User: My target is bacterial pyrimidine/purine nucleoside phosphorylase, possibly just one domain. What site does this minibinder face?

Target: MIAVNQYFEGKVKSMSFENSQGQVTSGVMDVGEYTFSTTKNELMQVICGELSVKLAGQDSYSSYPSGTEFTVAANAEFEVSVKQQTAYLCFYR

Starting binder: SSSSSEIAAQLKQVKEGKELVKILRKLLEREKRRRRESAGSGSSEEKERKAERILKTFEEILDQAEEKLNEEEAAVRAAAAAASSS

Backbone model:
């Protein structure tokens, strides 16, 4: 089962499938600033580009260029600033 | 067991997903070239291979979904034709 979604007026597009280990999403974020919320723990991996991310409880953004990853706790909000089109993977746990 | 309008909506999603895969593959290939040129580091190769496997999985699922939806559409049309011919 594949789900294809758009968010933020088409600036974020993603697709997801589920397997025995959980949901996997891949997508692209255009230039912009976004706030996301979570219900599960998420592992975000940056494939191409760079995400500047401010996690819940932090005072500042951290940079995650391609080849890096970060985690977000369940039931949290995080802010993302994107200055170039960025491709990513997201794994849910 | 989907209606014609549901089948059409799902086929549209499949096509949108295929276009997204094309964009993601293009970006991944550019990143692979950039990384090999700049460092030759092996530490990111595993993540690149993982990304390639995930994109291949999406591609296979989308192809299979399209085939199945096309078969379902054909079966619906065939059933309708059979019903009208009796």
């Amino acid at each position: 089962m594949i789900a294809v979604n758009q968010y933020f007026e088409g600036k974020v597009k993603s697709m997801s499938f589920e397997n025995s280990q959980g949901q996997v999403t891949s997508g692209v974020m255009d230039v912009g600033e976004y706030t996301f919320s979570t219900t599960k723990n998420e592992l975000m991996q940056v494939i191409c580009g760079e995400l500047s991310v401010k996690l819940a409880g932090q005072d500042s953004y951290s940079s995650y260029p391609s080849g890096t990853e970060f985690t977000v706790a369940a039931n949290a909000e995080f802010e993302v600033s994107v200055k170039q089109q960025t491709a990513y993977l997201c794994f849910y746990r | 067991s989907s209606s014609s309008s549901e089948i059409a909506a799902q086929l549209k999603q499949v096509k949108e997903g295929k276009e997204l895969v094309k964009i993601l593959r293009k970006l991944l290939e550019r990143e692979k070239r950039r990384r090999r040129e700049s460092a030759g580091s092996g530490s990111s190769e595993e993540k690149e291979r993982k990304a390639e496997r995930i994109l291949k999985t999406f591609e296979e699922i989308l192809d299979q979904a399209e085939e199945k939806l096309n078969e379902e559409e054909a079966a619906v049309r065939a059933a309708a034709a059979a019903a009208s011919s009796s």

Advisor: The site is mostly beta strands, with hydrophobic target residues such as M15, F17, V28, I47 and L89, plus neighbouring loops. Two binder helices lie across it. Every structure and binding effect described here is computed rather than measured.

User: Would E31S strengthen the binder's grip?

Advisor: No, it weakens the predicted grip. On helix 1, binder E31 rests against target C48 and S66 and hydrogen-bonds to S66. Serine keeps only C48, probably because it is too short, and binder R34 also loses its bond to S66. E31 stays.

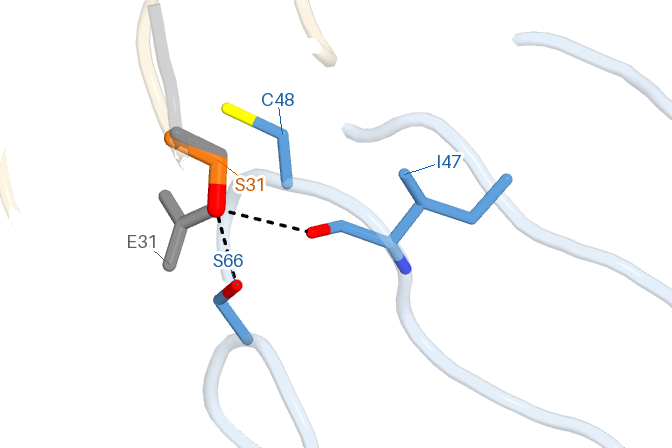
E31S beside target I47, C48 and S66, with the old side chain gray, the new orange and target residues blue. Only one of the repeated predictions is pictured each time, with dashes for its possible hydrogen bonds; a bond that most other predictions lack is treated as absent in the text.

User: Does I54V/F58L make the association less stable?

Advisor: No, the modelled association becomes more stable, making this the best design so far. On helix 2, position 54 trades target V24 and L89 for I47, while 58 leaves the patch around target M15 and F17 for I47 and L89. Smaller hydrophobic side chains may permit the accompanying shift in pose, but neither mutation can be credited alone.

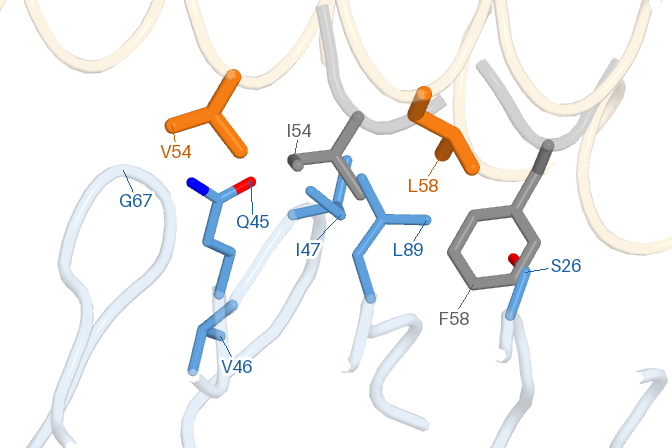
I54V/F58L near target S26, I47 and L89, with the old binder laid onto the new pose.

User: Is the K47I variant worth pursuing?

Advisor: Yes, it is predicted to bind better and is carried forward. Binder K47, initially bonded to target G67 and E69, has no stable partner by now. Isoleucine nestles against target Q45, G67 and T68 as the pose shifts again. A compact branched side chain plausibly settles there more readily than flexible lysine.

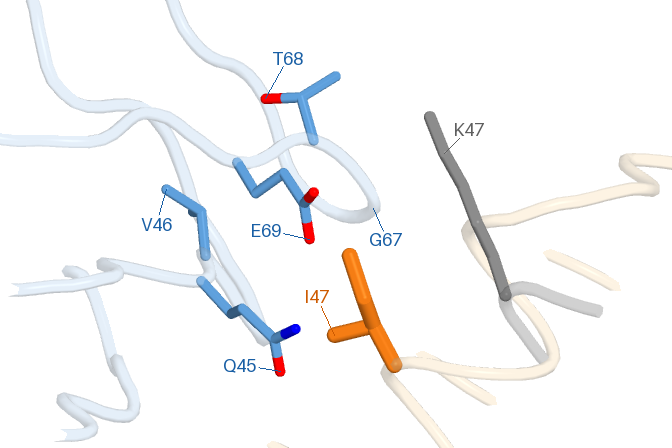
K47I near target Q45, G67 and T68, with the old binder laid onto the new pose.

User: Does G17W/I61L push affinity up or down?

Advisor: Far down in the prediction, so it is dropped. Binder G17 grazes target V4 and M15, and I61 lies against target I2 and F17. The variant has no reliable pose. Tryptophan may not fit where glycine sits, though I61L could contribute.

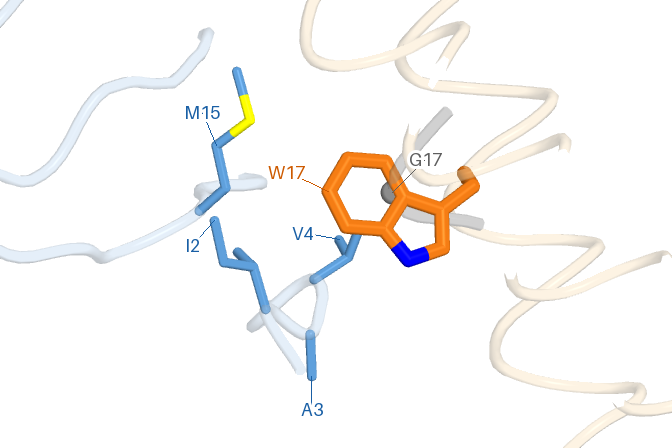
G17W near target I2, V4 and M15.

User: Would L27E/L58A tighten the grip?

Advisor: No, the computed grip is much weaker. Binder L27 contacts target V28, C48 and A87, whereas glutamate retains only A87, suggesting that charge suits this nonpolar patch poorly. Alanine at 58 still meets target M15 and F17 but offers less surface to bury. Either could be responsible, and both leucines stay.

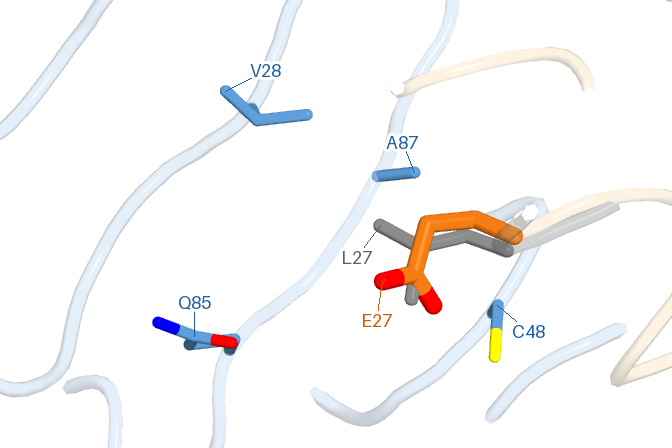
L27E near target V28, C48 and A87.

User: Does I61W destabilize the association?

Advisor: Yes, the predicted association is far less stable, so I61 remains. Tryptophan touches target I2 and F17, as isoleucine does, but binder V54, T57 and L58 lose contact with target V24, F17 and M15, respectively. The bulky ring may prop helix 2 away from the strands.

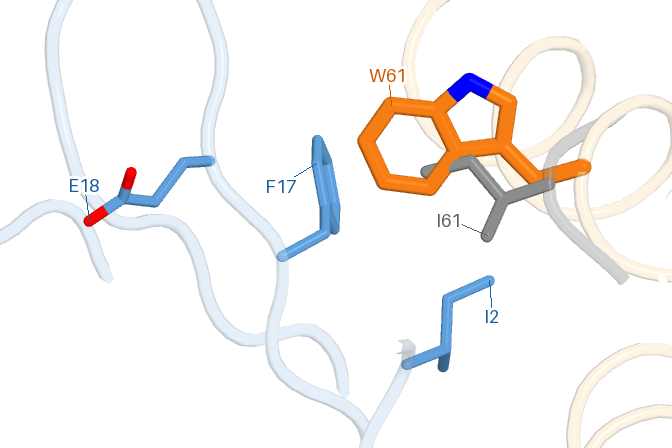
I61W near target I2, F17 and E18.

User: Is S44G/L55F worth pursuing for binding?

Advisor: Yes, it is expected to bind better and becomes the best design so far. Binder L55 only skims target S26, while phenylalanine reaches target I47, which the binder's own I47 now also meets. Glycine at 44 loosens contact with target G67. Added hydrophobic packing is a plausible explanation, though the mutations arrive together.

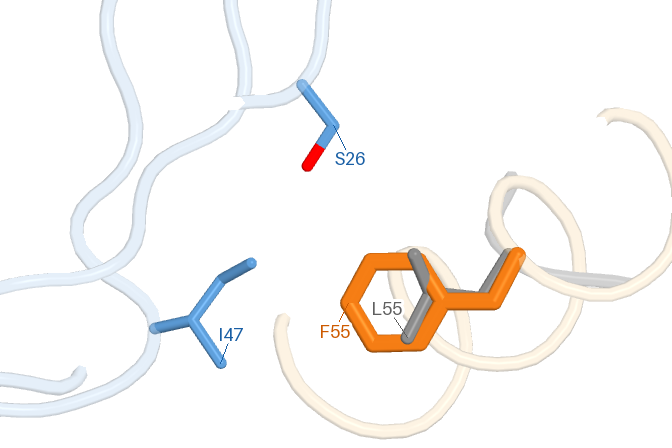
L55F near target S26 and I47.

User: Which way does Q10H/Q64E move affinity?

Advisor: Sharply down, as modelled, and neither mutation is kept. Position 10 still touches target M1. Position 64, previously unengaged, gains target F17 and a hydrogen bond to N19. However, the pose shifts, separating binder L27, L28 and I47 from target Q85, I47 and Q45, respectively. Those losses may outweigh the gains.

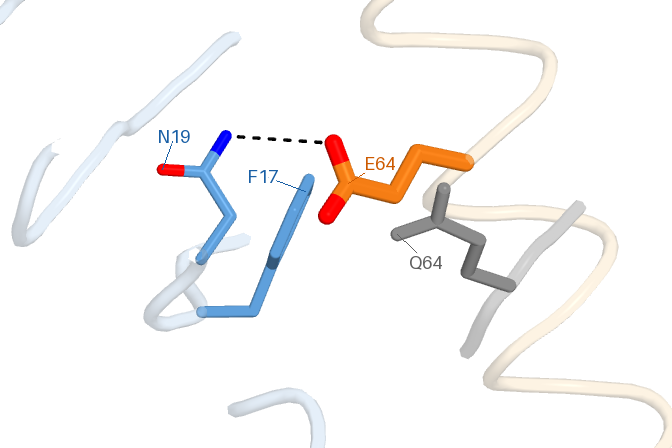
Q64E near target F17 and N19, with the old binder laid onto the new pose.

User: Would R30Q/K50T strengthen the hold?

Advisor: No, predicted binding stays roughly where it is, so the variant is not adopted. Binder R30 only brushes target C48 and Q85, and glutamine makes no lasting contact. Threonine at 50 meets target L89 and F91 just as lysine does, suggesting that this contact needs no charge.

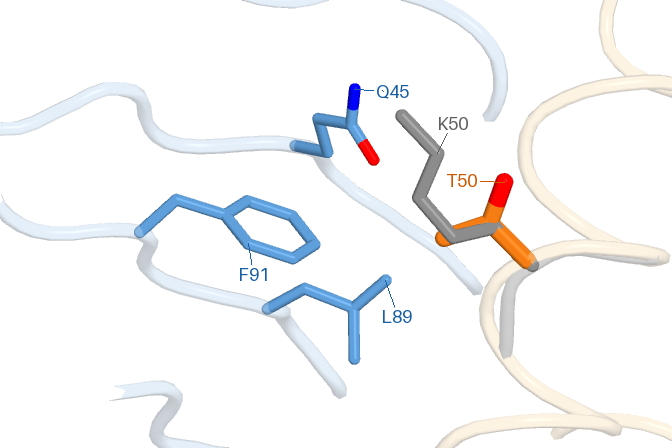
K50T near target Q45, L89 and F91.

User: Does L27V/F55L make the complex less stable?

Advisor: Yes, much less stable by prediction, so L27 and F55 stay. The shorter valine keeps target C48 but loses V28, Q85 and A87. Leucine at 55 gives up target I47 and merely grazes S26. Both helices lose hydrophobic packing, so the cost may be shared.

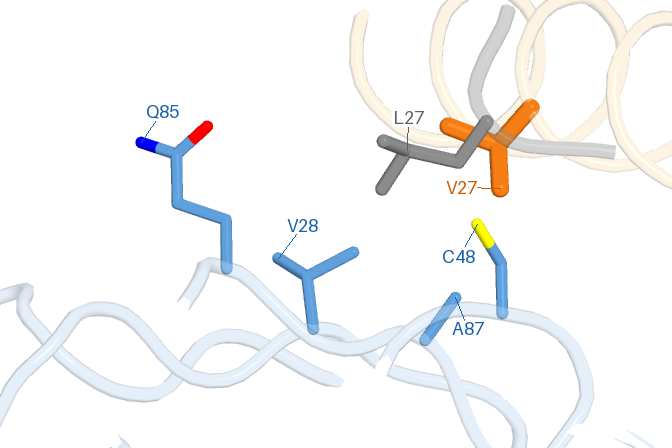
L27V near target V28, C48, Q85 and A87.

User: Is E31F/G44K a variant to pursue?

Advisor: No, it is predicted to bind worse. Phenylalanine at 31 keeps target C48 and S66 and adds I47, but cannot form glutamate's hydrogen bond to S66. Lysine at 44 makes fuller contact with target G67. Together with E31S, this suggests that the hydrogen bond matters, although G44K may contribute.

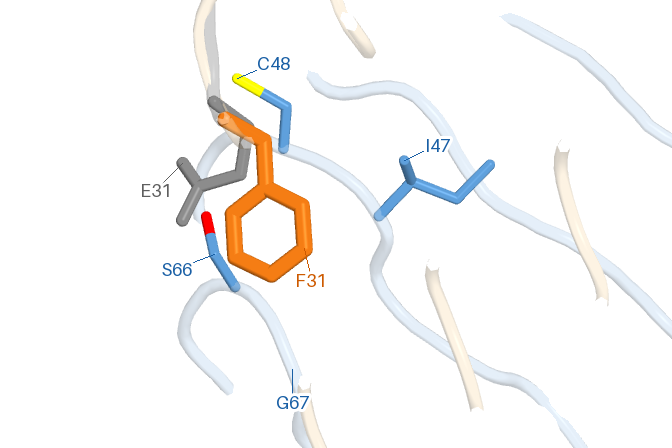
E31F near target I47, C48 and S66.

User: What is your view of S86Q: affinity up or down?

Advisor: Down, as computed, so S86 stays. Neither serine nor glutamine engages the target from this loop at the binder's end, and the contacts do not explain the result.

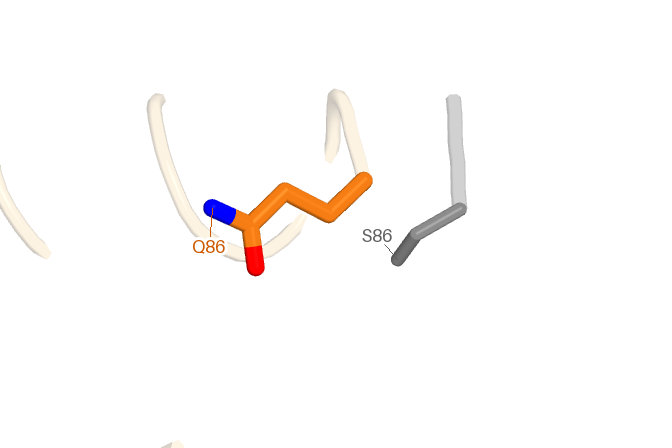
S86Q, with the old binder laid onto the new pose and no target residue close enough to draw.

User: Would E16D improve the grip?

Advisor: No, the modelled grip weakens greatly, and E16 is retained. On helix 1, glutamate lightly touches target V4 and Q6, while aspartate brushes only V4. The pose shifts: new backbone hydrogen bonds reach target Q85 and K13, but binder Q10, L27 and L28 lose target M1, Q85 and I47, respectively. That rearrangement may matter more than the local change.

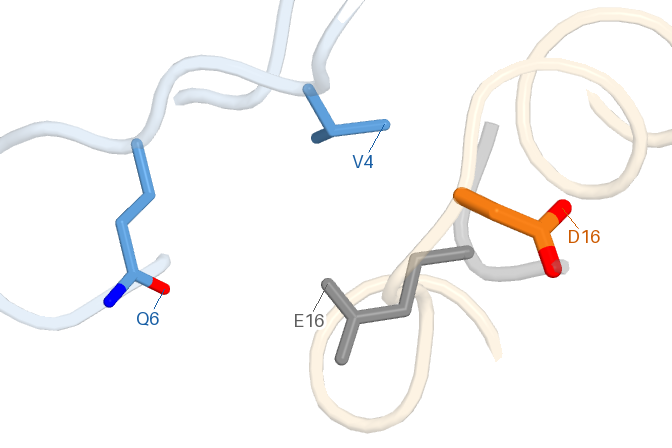
E16D near target V4 and Q6.

User: Does A80S make the association less stable?

Advisor: No, predicted stability is about the same, and A80 stays. Neither residue holds the target from this far end of helix 2. Binder R34 gains a hydrogen bond to target S66, without evident benefit.

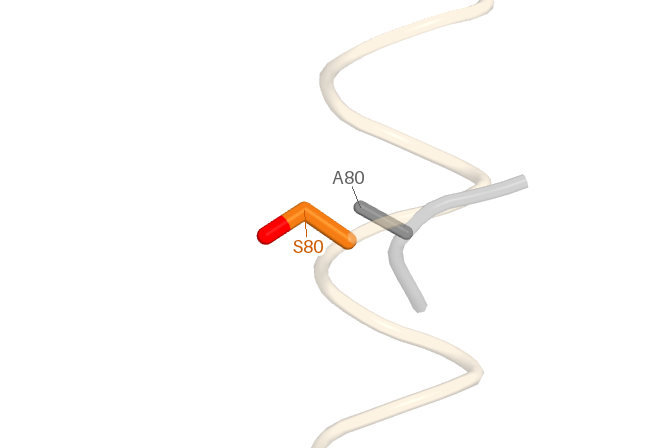
A80S, with no target residue close enough to draw.

User: Is G17W/L62F worth taking further?

Advisor: No, it is expected to bind far worse. Binder G17 sits near target V4 and M15, and L62 rests on target I2 and M15, but the variant cannot be placed with confidence. Both variants containing G17W behave this way, which points to crowding at 17 without isolating it.

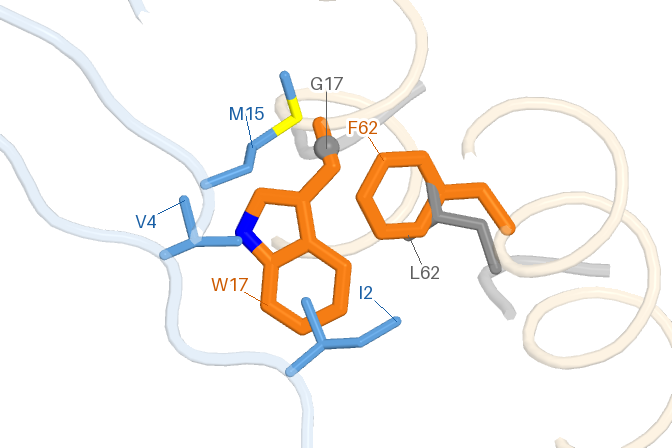
G17W/L62F near target I2, V4 and M15.

User: Do you expect E16D/R30M to raise or lower affinity?

Advisor: It lowers predicted affinity and is set aside. Aspartate again loses target Q6, and methionine gives up arginine's faint contact with target C48 and Q85. The pose shifts, with binder Q10, L27 and L28 losing the same contacts as with E16D alone. The drop is smaller here, so R30M may soften it, though its own contacts do not show how.

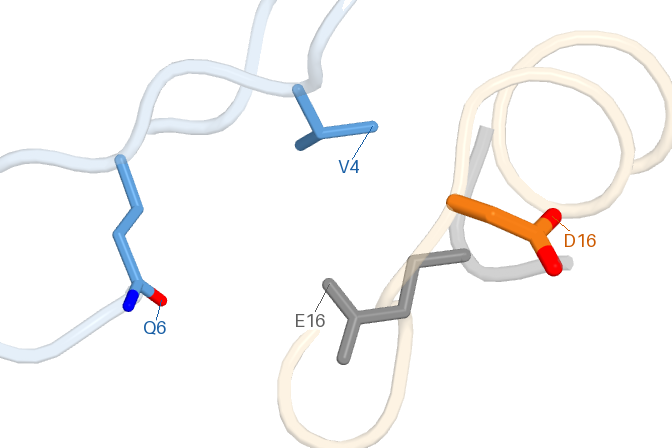
E16D beside target V4 and Q6.

User: Which design is best overall?

Advisor: The one carrying S44G/K47I/I54V/L55F/F58L. It is predicted to bind far better than the start, with a confidently modelled interface.

Its sequence: SSSSSEIAAQLKQVKEGKELVKILRKLLEREKRRRRESAGSGSGEEIERKAERVFKTLEEILDQAEEKLNEEEAAVRAAAAAASSS

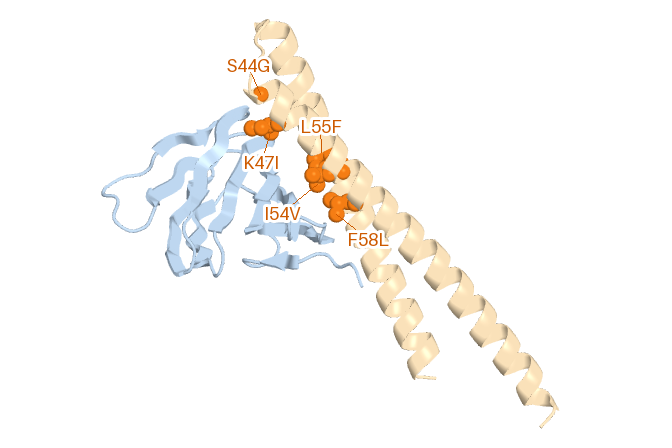
The final complex, with the target pale blue, the binder pale orange and side chains that differ from the start as orange spheres.

User: What does this target want from a binder?

Advisor: The predictions favor closely fitted hydrophobic side chains on both helices. On helix 1, L20, L24 and L27 gather around target V28, and L28 meets target I47. On helix 2, I47, A51 and F55 also cover target I47, while medium-sized V54, L58, I61 and L62 span target L89, V24, F17, M15 and I2.

Hydrogen bonds complete the modelled interface: binder Q13 and S43 reach the backbone of target V4 and G67, respectively, and E31 bonds to target S66. Glutamate is favored at both 31 and 16, whereas 30, 50 and 80 tolerate the polar replacements tried.

The predictions argue against tryptophan at 61 and aspartate at 16. Less directly, since the evidence comes from paired mutations, they also disfavor bulk at 17, a charged or shorter side chain at 27, and trimming 58 to alanine.